The target is a TipAS antibiotic-recognition domain-containing protein from Actinomycetes, possibly just one domain of it: MTERWGDTEAYRQSQGRTASYTKEDWKRITGEMDAIHHRMAGLLAGGVPADSEAAMDVAEEHRRFITGTYYDCGHEMHACLGEMYVADERFTATYEAIRPGLAVYMRDAIVANTARHTTS

The starting design is a 67-residue minibinder: DEEEEEIEELAKGAIQYLEVLMVPAMMSDPEKAEKFAELASELFEAEEEGDYDAIEELIDEFFELLQ

Here is the predicted structure of the unmutated complex.
Amino acid sequence: MTERWGDTEAYRQSQGRTASYTKEDWKRITGEMDAIHHRMAGLLAGGVPADSEAAMDVAEEHRRFITGTYYDCGHEMHACLGEMYVADERFTATYEAIRPGLAVYMRDAIVANTARHTTS
Amino acid sequence: DEEEEEIEELAKGAIQYLEVLMVPAMMSDPEKAEKFAELASELFEAEEEGDYDAIEELIDEFFELLQ
Repeated sequence: MTERWGDTEAYRQSQGRTASYTKEDWKRITGEMDAIHHRMAGLLAGGVPADSEAAMDVAEEHRRFITGTYYDCGHEMHACLGEMYVADERFTATYEAIRPGLAVYMRDAIVANTARHTTS
Repeated sequence: DEEEEEIEELAKGAIQYLEVLMVPAMMSDPEKAEKFAELASELFEAEEEGDYDAIEELIDEFFELLQ
């Protein structure tokens, strides 16, 4: 089933964009994404609801970072990523290593952010 | 120490990229997507064990697979 041009283009777009990235680019990118993940973990640690504006704003920052760095990540793709984080243990584990519960929290914040952007 | 931190940061970066690339990869090339998922798992395990030699090999594999 062919869904959309955006999904097919995302993989090729990311290959194109990252082909020119240097080691210094990857170091900067890693640090910025790590900061996003830890901001989300901090909200989780503080008991901030995943559907709060604070958590949704971090989810939007995550989406925009992917878009500016790798591929045009629309809200539907972003939601698919969030669902994958809880469905595939290989990726769930990477979030759980940061903080227990982070994979689900990320997914919930992403889904909430997607809903606020697709229902307007 | 700085070298070990740099290697760990590269591994983290590779894992982060695979975390955002998996869905697009599955839509485009499912067999390569499975290789990415296996690589992510291996990098995560090497990172947890502090096996810097394994991390370096896996990072080389990561860049090759991106080609």

The site is mostly helical and rich in aromatic residues, including target Y11, W26, Y70 and F91. The binder's first helix supplies most of the contacts, supported by its second and third. All structures and binding effects here are computed predictions, not measurements. Each design is made from, and compared with, the best so far, called the template.

## Design 1: Position 16

Does Q to Y at position 16 strengthen, weaken or preserve binding?

Prediction: Preserves it, and the template stays.

In helix 1, Q16 rests against target T30 and M33 and hydrogen-bonds to the T30 backbone. Tyrosine reaches target H37 and bonds to D34 instead, apparently an even trade.

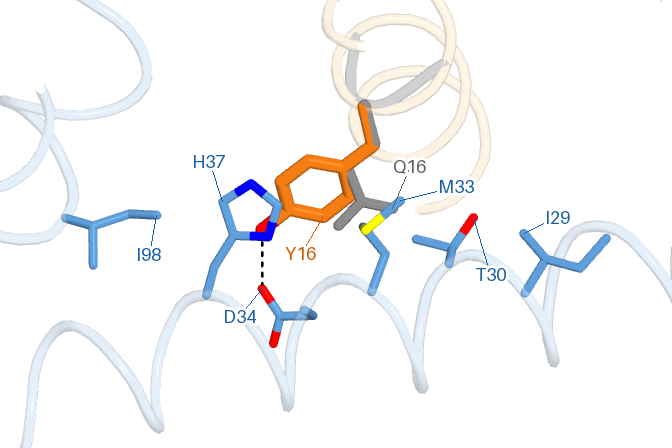
Q to Y at position 16 near target T30, M33, D34 and H37, with the old side chain gray, the new orange and the target's residues blue. Dashes in these pictures mark polar contacts in a single prediction; a bond that most other predictions lack is treated as absent in the text.

## Design 2: Positions 17 and 19

With Y to F at position 17 and E to Y at position 19, is binding tighter or looser?

Prediction: Far looser, so both edits are dropped.

Removing the hydroxyl at binder position 17 costs a hydrogen bond to target S14. At position 19, tyrosine reaches target H37 but loses glutamate's bond to Y95. Either loss could matter.

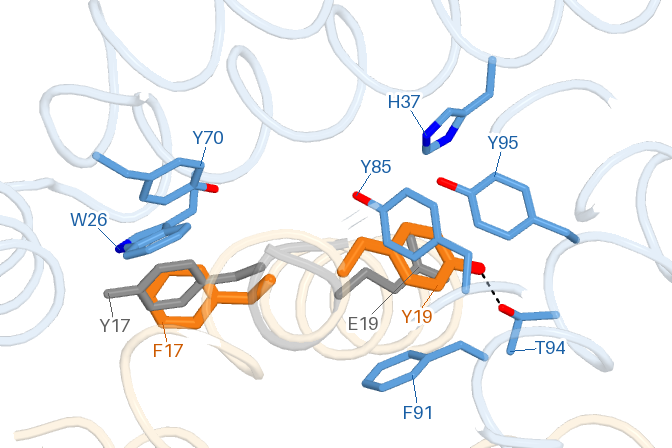
Y to F at position 17 and E to Y at position 19, with target W26, H37 and Y95.

## Design 3: Position 28

Is S to G at position 28 expected to strengthen or weaken binding?

Prediction: Weaken it greatly. Serine stays.

S28, late in helix 1, lies against target Y11, while glycine only grazes target T8. Having no side chain may both remove packing and loosen the helix.

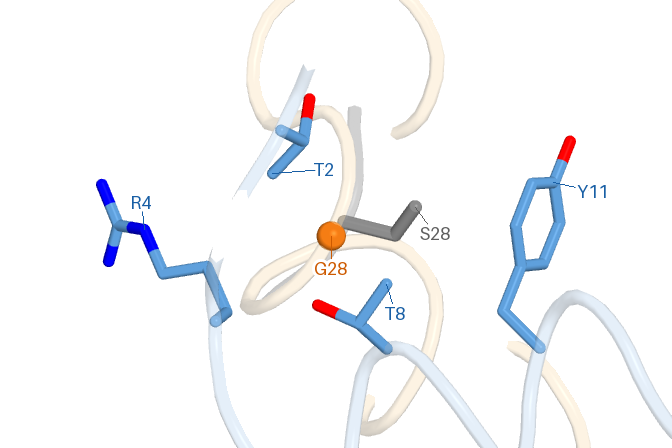
S to G at position 28, with target T8 and Y11.

## Design 4: Positions 21 and 66

Is a design with L to N at position 21 and L to I at position 66 at least as good as the template?

Prediction: Yes, it is better, and becomes the template.

Binder N21 keeps leucine's contact with target Y11 and adds a hydrogen bond to S14, which binder Y17 gives up. In helix 3, position 66 keeps its backbone bond to target Q15. An amide plausibly suits the nearby serine hydroxyl, but neither edit is tested alone.

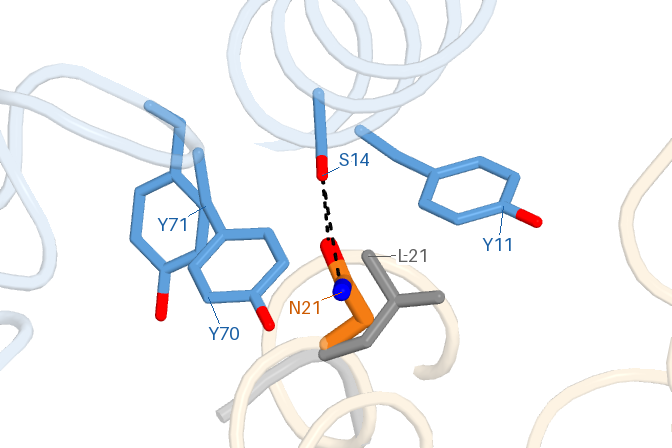
L to N at position 21, with target Y11 and S14.

## Design 5: Positions 25 and 28

What do A to T at position 25 and S to M at position 28 do to binding?

Prediction: Weaken it sharply. Neither is kept.

Threonine still meets target Y11, and methionine now touches it too, but binder V23 loses target C80 and M84. Extra bulk around that tyrosine may shift the helix.

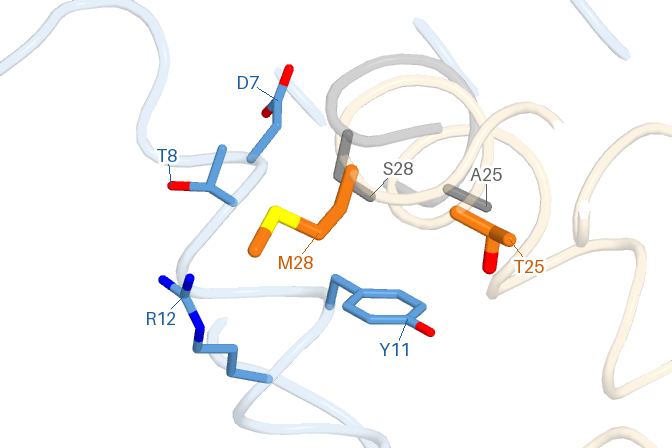
A to T at position 25 and S to M at position 28, with target T8 and Y11.

## Design 6: Position 28

Does S to E at position 28 make binding tighter or looser?

Prediction: Neither, so the template stands.

Glutamate keeps the contact serine now makes with target T8 and adds a salt bridge to R12. Charge pairs often gain little when water competes for them.

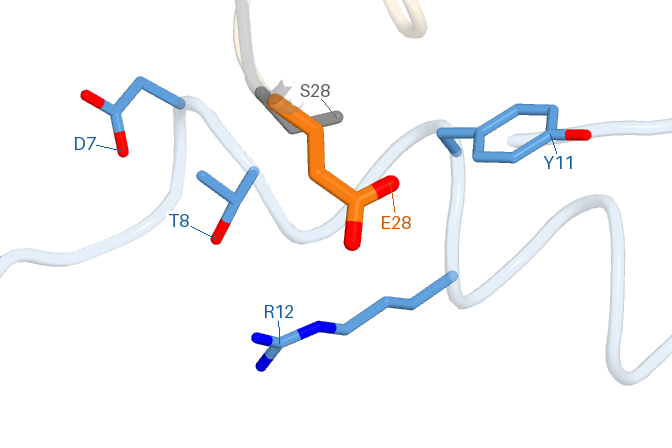
S to E at position 28, with target T8 and R12.

## Design 7: Position 66

Should we expect I to M at position 66 to strengthen or weaken binding?

Prediction: Weaken it. Isoleucine remains.

Methionine settles against target W26, but the backbone bond to Q15 goes. Binder E34 and A37 also lose target R90, suggesting a shift that extends to helix 2.

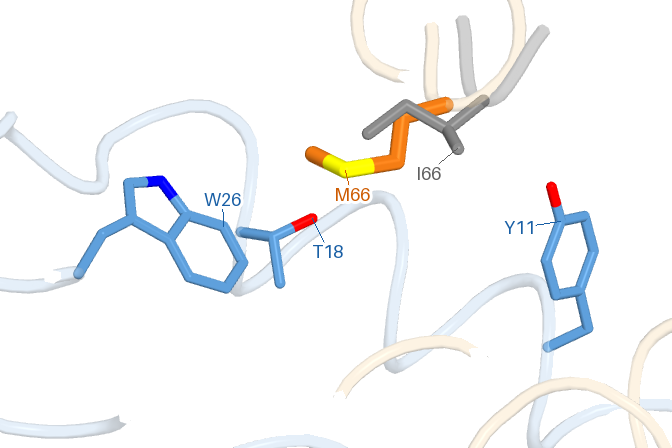
I to M at position 66, with target T18 and W26.

## Design 8: Positions 19 and 41

With E to K at position 19 and S to N at position 41, does the binder measure up to the template?

Prediction: Yes, it matches the template without replacing it.

Lysine hydrogen-bonds to target T94 instead of Y95 and stays against F91, while binder position 41 still touches target R90. Negative charge at position 19 seems dispensable.

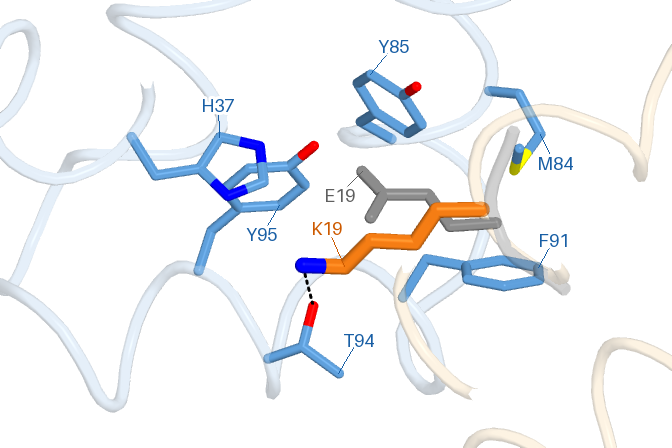
E to K at position 19, with target F91, T94 and Y95.

## Design 9: Positions 18 and 37

Do L to K at position 18 and A to G at position 37 strengthen, weaken or preserve binding?

Prediction: Preserve it. Neither carries forward.

Lysine lies against target F91, which leucine only brushed, while glycine gives up alanine's contacts with target R90 and F91. Gain and loss may cancel.

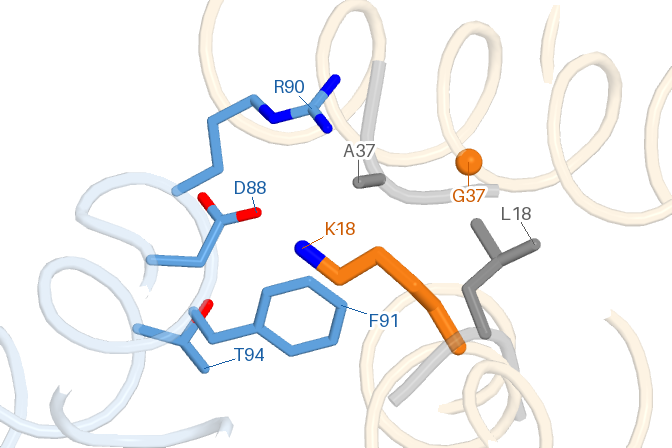
L to K at position 18 and A to G at position 37, with target R90 and F91.

## Design 10: Position 20

Does V to A at position 20 tighten or loosen binding?

Prediction: Tightens it, giving a new template.

Alanine keeps valine's packing with target I66 and Y70 and its backbone bond to Y71, though it no longer presses against Y71. Binder E19 regains hydrogen bonds to target Y85 and T94. The smaller side chain, which also favors helices, may seat helix 1 better.

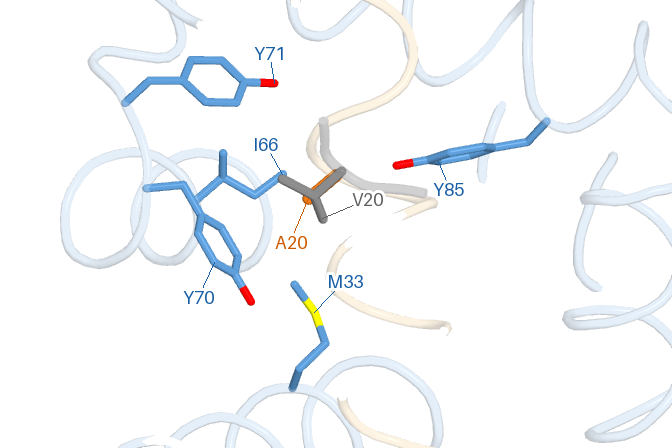
V to A at position 20, with target I66, Y70 and Y71.

## Design 11: Positions 19 and 34

Are E to P at position 19 and E to F at position 34 expected to strengthen or weaken binding?

Prediction: Weaken it greatly. Both are discarded.

Proline loses the hydrogen bonds to target Y85, T94 and Y95 and may distort helix 1. In helix 2, phenylalanine cannot replace the salt bridge to target R90. Either could be responsible.

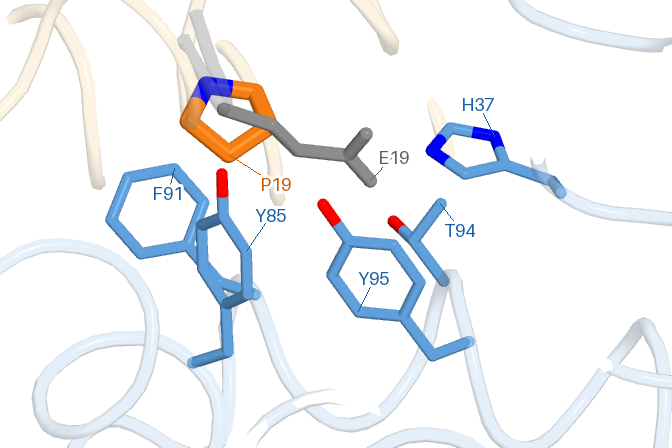
E to P at position 19, with target Y85, T94 and Y95.

## Design 12: Position 22

Does M to Q at position 22 at least match the template?

Prediction: No, it falls short and is dropped.

Both side chains touch target M84 and F91, but a polar amide probably suits this greasy patch less well. Binder I15 and E19 also lose contacts with target T94.

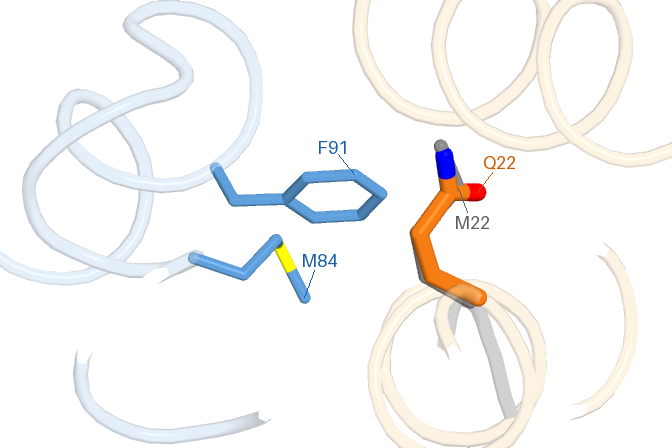
M to Q at position 22, with target M84 and F91.

## Design 13: Position 16

On the current template, what does Q to Y at position 16 do to binding?

Prediction: Preserves it, so glutamine stays.

Tyrosine again exchanges the bond to target T30 for one to D34 and reaches H37. Covering more surface brings no evident benefit here.

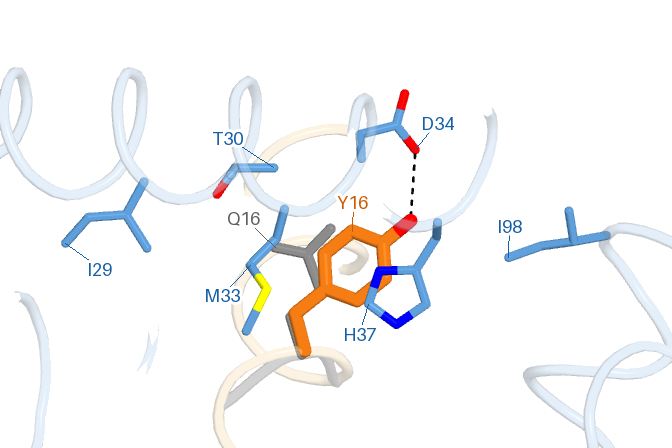
Q to Y at position 16, with target T30, D34 and H37.

## Design 14: Position 32

With K to L at position 32, is binding tighter or looser?

Prediction: About the same, leaving the template unchanged.

Both residues reach target Y11 from helix 2, although binder A25 loses that contact after the edit. Lysine's carbon chain may serve as well as leucine against the ring.

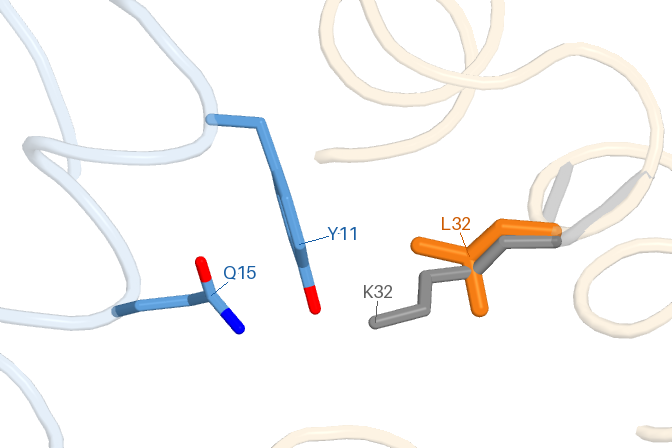
K to L at position 32, with target Y11 and Q15.

## Design 15: Positions 10 and 17

Should L to Y at position 10 and Y to F at position 17 strengthen or weaken binding?

Prediction: Neither, and the template holds.

Binder Y10 reaches target K23, where leucine had no steady contact. Binder F17 keeps target W26 and Y70 and adds Y11. The template's Y17 no longer bonds to target S14, so its hydroxyl may be expendable.

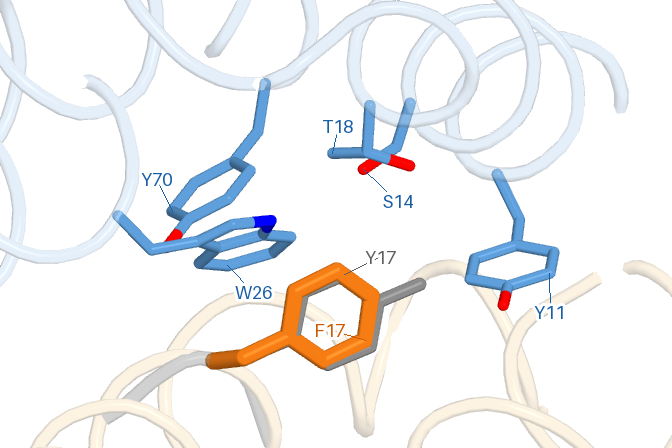
Y to F at position 17, with target Y11, W26 and Y70.

## Design 16: Positions 17 and 28

Is a design with Y to F at position 17 and S to F at position 28 as good as the template?

Prediction: Yes, about equal, though it is not adopted.

The ring at position 17 still meets target W26 and Y70. Binder F28 lies against target Y11 and R12, whereas serine only skimmed T8 and Y11, so there seems to be room for bulk.

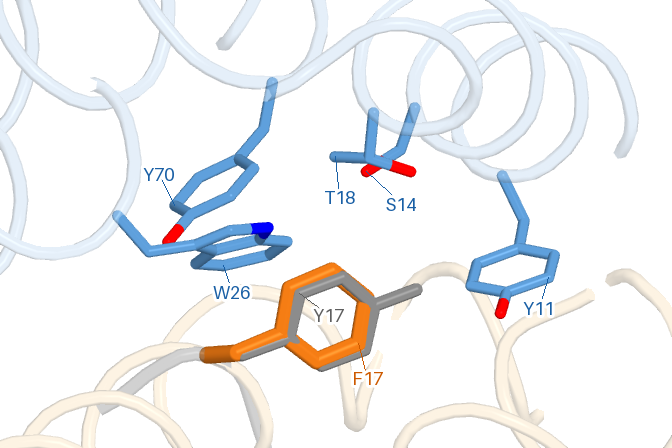
Y to F at position 17, with target W26 and Y70.

## Design 17: Positions 9 and 66

Do E to V at position 9 and I to H at position 66 strengthen, weaken or preserve binding?

Prediction: Weaken it severely. Neither is kept.

Valine keeps target T30 and adds K27. Histidine trades packing against target W26 for hydrogen bonds with Q15 and T18, while helix 2 loses contacts with target Y11 and R90. The binder may shift, though which edit drives this is unclear.

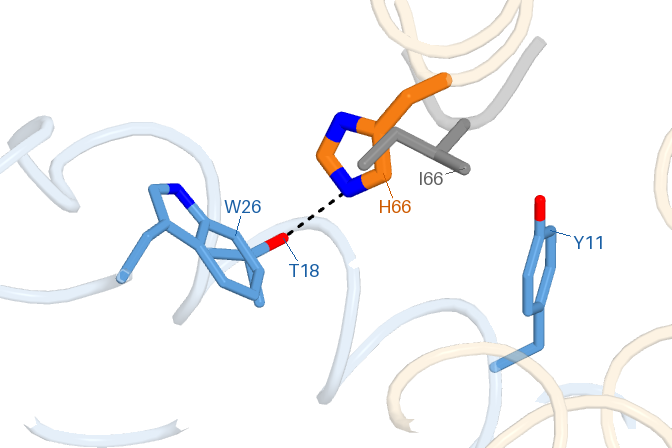
I to H at position 66, with target T18 and W26.

## What the target wants

The best is design 10, predicted to bind far better than the start: DEEEEEIEELAKGAIQYLEANMVPAMMSDPEKAEKFAELASELFEAEEEGDYDAIEELIDEFFELIQ

It carries V to A at position 20, L to N at position 21 and L to I at position 66.

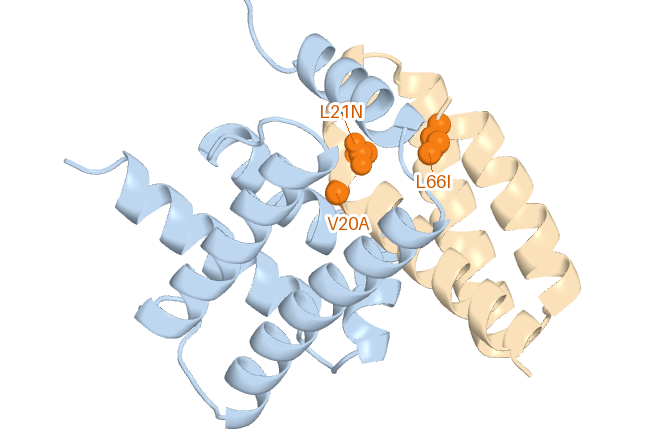
The final complex, with the target pale blue, the binder pale orange and side chains changed from the start as orange spheres.

The predictions favor an interface built on binder helix 1: an aromatic ring at 17, a long polar side chain at 19, small alanine at 20 and nonpolar methionine at 22. They also favor asparagine at 21, facing target S14, together with isoleucine at 66. Binder V23, P24 and F44 add hydrophobic packing in the model but are never edited.

The predictions argue against glycine at 28, glutamine at 22 and methionine at 66. Tyrosine or proline at 19, threonine at 25 and histidine at 66 are suspect, though each appears only alongside another edit. Extra contacts from tyrosine at 16 or glutamate at 28 bring no predicted gain, so fit appears to matter more here than added contact.